The surface this nanobody covers is a stretch of helix near the C-terminus of a YokE-like PH domain-containing protein from Clostridium, together with a neighboring strand and loops. All structures and binding effects described here are inferred by computation, and none has been observed experimentally.

Target: MSKFYNEAIKKLDYDERPLCYLKCSLLTFVCRRGYRPGILIATNKRVFFYELNLGFWHTESFLYEDISSIEEREGILRKSIVMNVNGEEVKICNIISGDVQRFMAIAKDNIKVGRV

Starting nanobody: QVQLVETGGGLVQTGGSLRLSCKASGRTESLLSMGWFRQAPGKERDFVAKIYTFVDYTTYADSVKGRFTISRDNASNMVYLLMNNLKPEDTAVYYCAALAFGSDGGFYESSIDYWGQGTQVTVSS

The predicted pose of the binder on its target:
């Protein structure tokens, strides 16, 4: 993971640290036309998604204070992660690389700590 | 299946320094983070510092920022707390703490999976 990951971390705030990542696809409730491939990063401030789009870079930000739950789910075909963000379901699937166990643990740690 | 043993506590003058050590043994690969809490007599056990086991990221309580430094040695499974410019209010029993992967909580007293036995630090006026 080099070129796209490096571009993704350039979008972080100056005092923000990447802690772990997943290469995966994202599905949000409001946009269910398909899974969007990208890099998902757990930082000291948020869960950050950098979408891989050939003509257009798109990012999404999920602050830990807005995430009410995060769970691993044994899906029909493969593992997935489901976050509940401000009452909306966000599904993380097609996890190609990255450490799911670390991602889950870091996210749970930061949700419980309460971000200021 | 993880054991934590602290060393390095003692008596020190105000303005002095101490270095606490915590040796982790057993299934240490299961640990997400390690760190320190402290408990003064009649007080709650308070967070001091933590460090992740797989990335160089540390967090400190506001009361110790700039004076205390947490570090780790992955090869030896050691975590250190260097305490500089010690004050009488730093007097407490210091506990090494570890949080495992899969824990259903953060680095809080109620969520910690493993505790050391504690080491006394006394800062004299």

Residues are numbered sequentially along each chain, with no antibody numbering scheme. Each mutant is made from, and compared with, the best design so far, called the reference.

F101Y adds a hydroxyl to Phe101 in the binder's CDR3. The old residue has no contacts to describe, because the starting design cannot be placed reliably on the target. The prediction is a better binder, and the mutant becomes the reference. Tyr101 lies against the target's Gln101 and Arg102 and hydrogen-bonds to the arginine, which may help settle the complex into one pose.

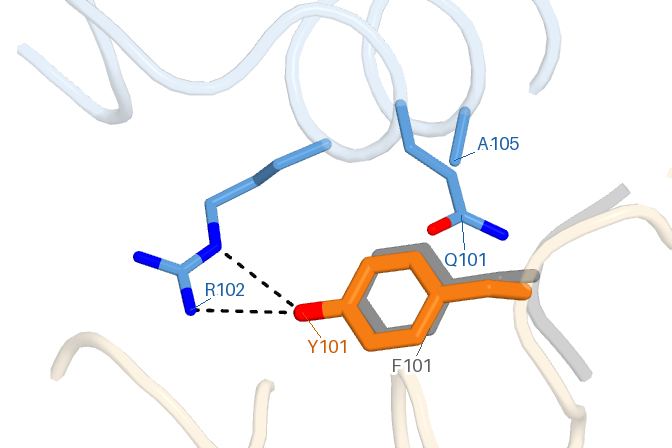
F101Y beside the target's Gln101, Arg102 and Ala105, with the old side chain gray, the new one orange and target residues blue. Each close-up shows one of several predicted models, with close polar atoms joined by dashes; the text goes by what most predictions agree on, which may be fewer bonds.

Y108G removes the side chain of Tyr108, a CDR3 residue that only grazes the target's Val113. The expected effect on affinity is severely detrimental, and Tyr108 stays. The mutant has no dependable pose. So light a contact hardly explains the loss, but the ring may support the shape of the loop, which glycine would leave more flexible.

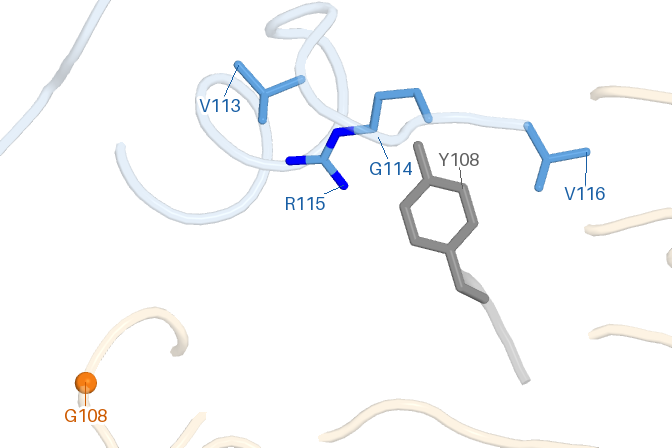
Y108G, overlaid on the earlier design's pose, near the target's Val113, Gly114, Arg115 and Val116.

L32A shortens Leu32 in CDR1, which rests on Ala105 of the target helix. When the swap is modeled, the complex is greatly stabilized, and Ala32 is carried forward. Alanine only brushes the target's Ala105, but contacts appear elsewhere: the binder's Lys50 meets target Asp109, its Val55 meets target Leu19, and its Ser103 forms a backbone hydrogen bond to target Lys108. Tyr101 loses its hydrogen bond to the target's Arg102. Leucine probably acts as a spacer, and trimming it lets the other loops seat more fully.

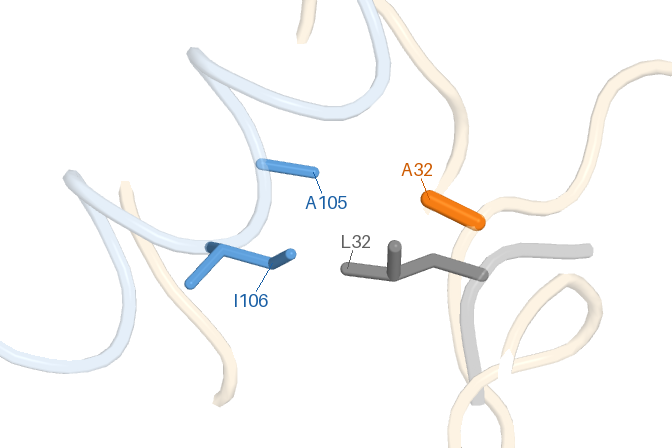
L32A next to the target's Ala105 and Ile106.

F54V replaces the ring of Phe54 in CDR2, which lies on the target's Arg102 and Ile106. The result is predicted to be a far worse binder and is set aside. No reliable pose remains. A phenyl ring can cover both an isoleucine and the hydrocarbon stem of an arginine, and valine is probably too short to do so.

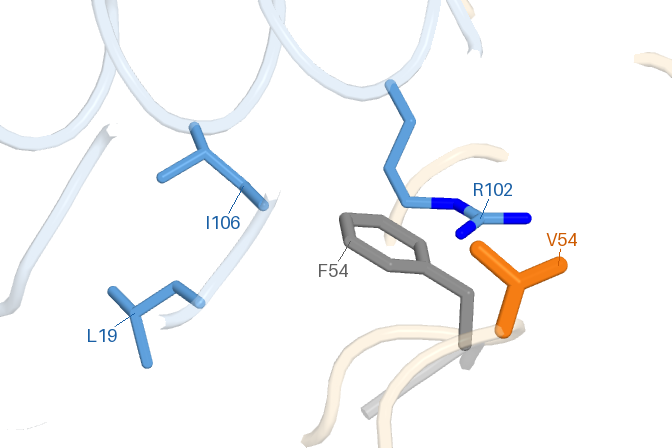
F54V with the target's Leu19, Arg102 and Ile106.

S110E puts a negative charge at Ser110 of CDR3, which has no persistent contact with the target. Essentially no effect on affinity is expected, and the reference keeps serine. Glutamate finds no lasting partner either, which suggests that the position lies outside the working interface.

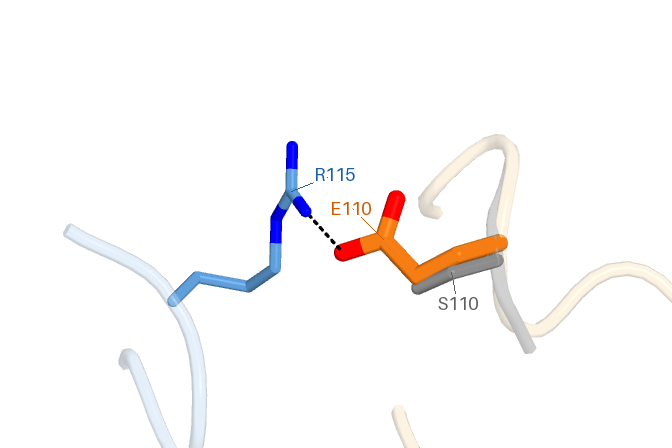
S110E and the target's Arg115.

G105A and G106N together give side chains to two CDR3 glycines. Gly105 lightly touches the target's Lys108, and Gly106 its Lys108 and Asp109. In the model the complex is destabilized, so both glycines stay. Ala105 of the binder makes no steady contact, while Asn106 skims the target's Lys108, Asp109, Ile111 and Val113. The loop may need a backbone shape that glycine adopts most easily, although neither swap can be singled out.

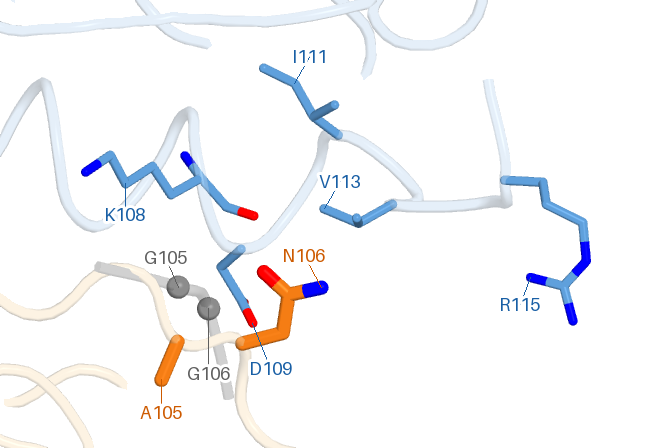
G105A and G106N near the target's Lys108, Asp109, Ile111, Val113 and Arg115.

Y108F removes the hydroxyl of the binder's Tyr108, which in the present reference hydrogen-bonds to the backbone of target Asp109. The prediction is little or no change in binding, and the swap is not adopted. Phenylalanine packs against the target's Asp109, Lys112 and Arg115. Either this packing makes up for the hydrogen bond, or the bond is worth little to begin with.

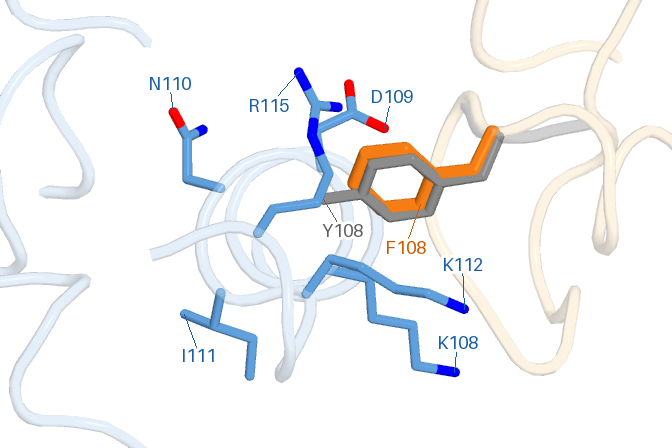
Y108F alongside the target's Asp109, Lys112, Arg115 and their neighbors.

F54Y adds a hydroxyl to the binder's Phe54, the ring that covers target Arg102 and Ile106. The computed effect on affinity is strongly detrimental, and phenylalanine is retained. Tyrosine covers the same two residues, but the binder's Val55 loses its contact with target Leu19. The hydroxyl may be hard to accommodate in this largely nonpolar spot and may push CDR2 out of place. With valine also disfavored, the site appears to select for both size and lack of polarity.

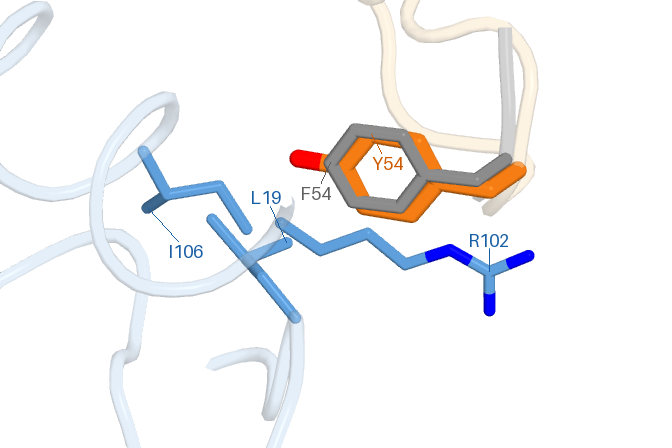
F54Y with the target's Leu19, Arg102 and Ile106.

Y101F restores the original residue at the binder's position 101, where tyrosine sits against target Gln101 and Arg102. The modeled complex is about as stable as before, and the reference keeps Tyr101. Phenylalanine makes the same contacts and also reaches the target's Ala105. This seems at odds with the earlier gain from F101Y, but the hydrogen bond to Arg102 disappeared with L32A, and the ring alone now seems sufficient. The value of a swap can depend on the design that receives it.

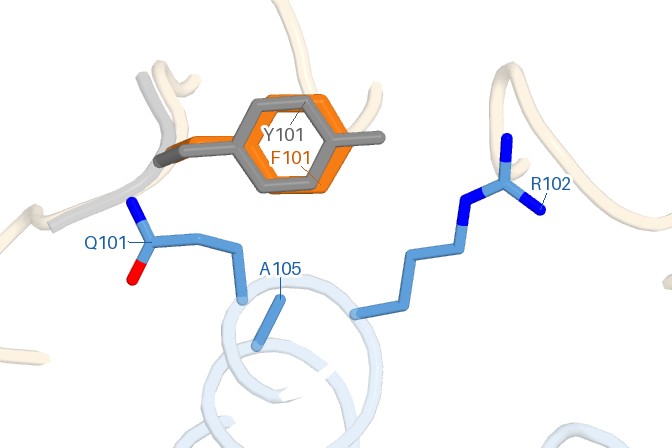
Y101F beside the target's Gln101, Arg102 and Ala105.

D56E and Y101S alter two loops at once. Asp56 in CDR2 has a backbone hydrogen bond to the target's Arg17, and Tyr101 in CDR3 contacts its Gln101 and Arg102. The mutant is predicted to be a much worse binder, and neither swap is kept. Glu56 preserves the backbone bond, whereas Ser101 touches the target's Gln101 but no longer its Arg102. Loss of the ring is the more visible explanation, though a cost from the longer glutamate cannot be excluded.

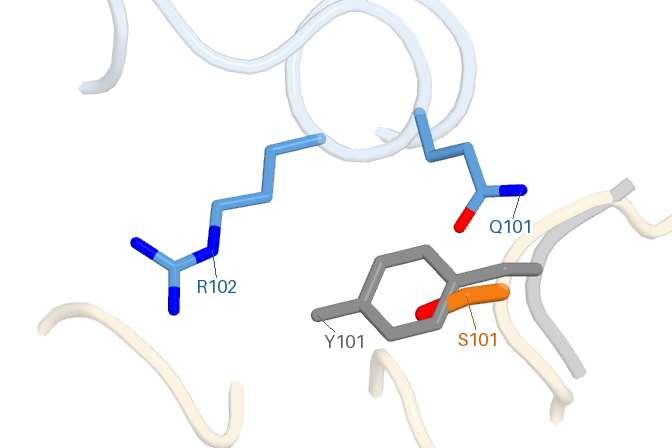
Y101S with the target's Gln101 and Arg102.

D104N neutralizes Asp104 in CDR3, which makes glancing contact with the target's Lys108. No appreciable effect on affinity is expected, and aspartate remains. Asparagine touches the lysine just as lightly. Opposite charges that pass near each other often gain little when water screens them, as may be the case here.

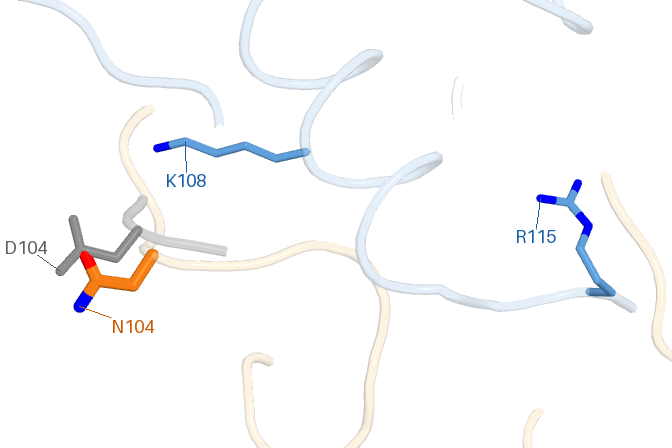
D104N near the target's Lys108 and Arg115.

Y108H puts a smaller, more polar ring in place of the binder's Tyr108, the residue bonded to the backbone of target Asp109. When it is modeled, the complex is essentially unaffected, and the reference stands. Histidine makes only faint contact with that aspartate. Since tyrosine, phenylalanine and histidine perform alike with different contacts, having a ring here seems to matter more than any one interaction.

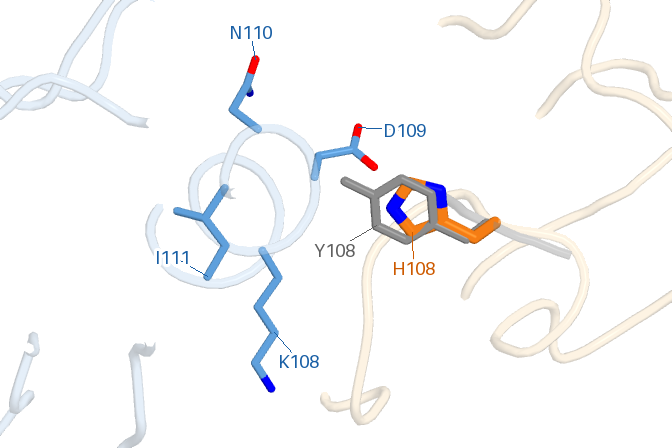
Y108H beside the target's Lys108, Asp109, Asn110 and Ile111.

F107T and Y108R replace adjacent aromatic residues in CDR3. Phe107 forms a backbone hydrogen bond with the target's Asp109, and Tyr108 bonds to the backbone of that same residue. The prediction is a far worse binder, and both swaps are discarded. The mutant cannot be positioned with confidence. Losing both rings may unsettle the loop, and arginine may be unwelcome near the target's Lys112 and Arg115, but the two swaps cannot be assessed separately.

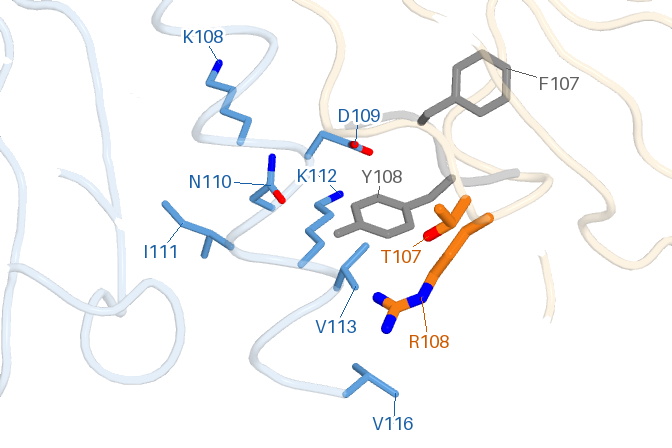
F107T and Y108R near the target's Lys108, Asp109, Lys112, Val113 and surrounding residues.

G102A adds a methyl group to Gly102 in CDR3, which just reaches the target's Gln101. The expected effect on affinity is negligible, and the swap is not carried forward. Alanine has no consistent contact with the target, so neither the slight contact nor the flexibility of this glycine appears important.

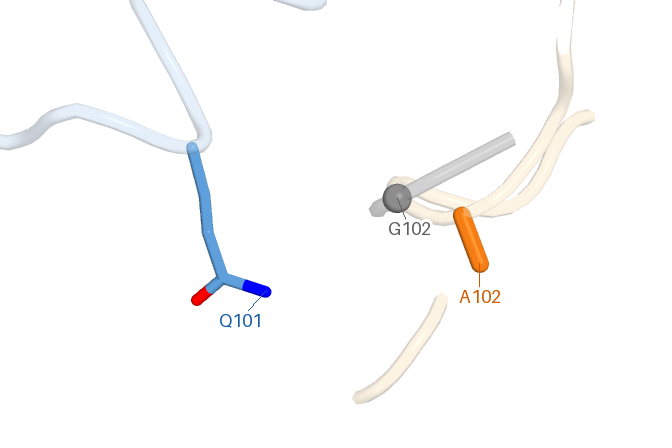
G102A and the target's Gln101.

S33A and Y108W combine swaps in CDR1 and CDR3. Ser33 has no stable contact with the target, while Tyr108 has its hydrogen bond to the backbone of target Asp109. The modeled complex is stabilized, and the mutant becomes the reference. Ala33 also stays clear of the target, whereas Trp108 spreads across its Asp109, Lys112 and Val113. The binder's Lys50 no longer packs against Asp109, although the two are joined by a salt bridge in the resulting model. The broad indole is a plausible source of the gain, but Ala33 could contribute indirectly, and neither swap is tested alone.

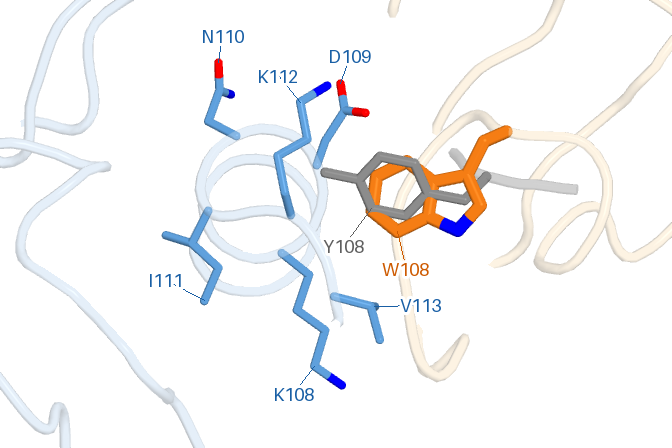
Y108W against the target's Asp109, Lys112, Val113 and their neighbors.

This mutant is the best design overall. It carries L32A, S33A, F101Y and Y108W, has a confidently modeled interface, and is predicted to bind far better than the starting nanobody.

Final nanobody: QVQLVETGGGLVQTGGSLRLSCKASGRTESLAAMGWFRQAPGKERDFVAKIYTFVDYTTYADSVKGRFTISRDNASNMVYLLMNNLKPEDTAVYYCAALAYGSDGGFWESSIDYWGQGTQVTVSS

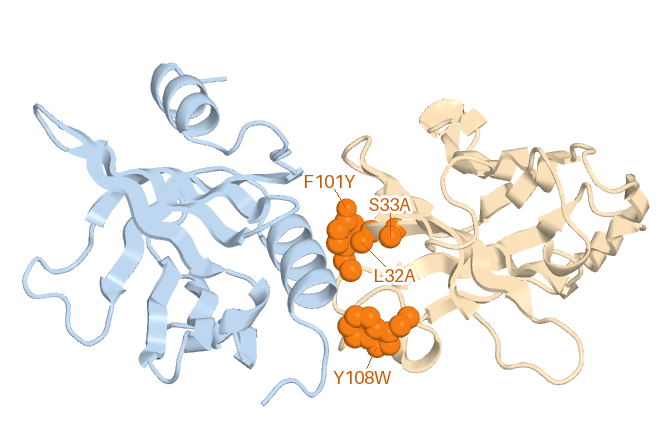
The whole final complex, with the target pale blue, the binder pale orange and the side chains that differ from the start as orange spheres.

The predictions favor a binder that lays aromatic rings along the target helix and surrounds its Asp109 with polar partners. In CDR2, Phe54 covers the target's Arg102 and Ile106, and both valine and tyrosine are best avoided there. Lys50 forms a salt bridge with target Asp109, and Tyr52 hydrogen-bonds to it while also packing on Ile106. Beside the helix, Val55 rests on the target's Leu19, Asp56 makes a backbone hydrogen bond to its Arg17, and Tyr57 lies against its Arg17, Leu19 and Asn44. Of these six binder positions, only 54 is tested alone.

In CDR3, the models favor a ring at position 101 over the target's Gln101, Arg102 and Ala105, with tyrosine and phenylalanine about equal once position 32 is small. They also favor a ring at position 108, where the best design has tryptophan and glycine is very costly. The binder's Ser103 and Phe107 hold the loop to target Lys108 and Asp109 through backbone hydrogen bonds, while the swaps tried at binder positions 102, 104 and 110 make little difference. The predictions argue against replacing Gly105 and Gly106 together, against removing the rings at 107 and 108 together, and against the bulk of leucine at position 32, where alanine appears to give the target helix the room it needs.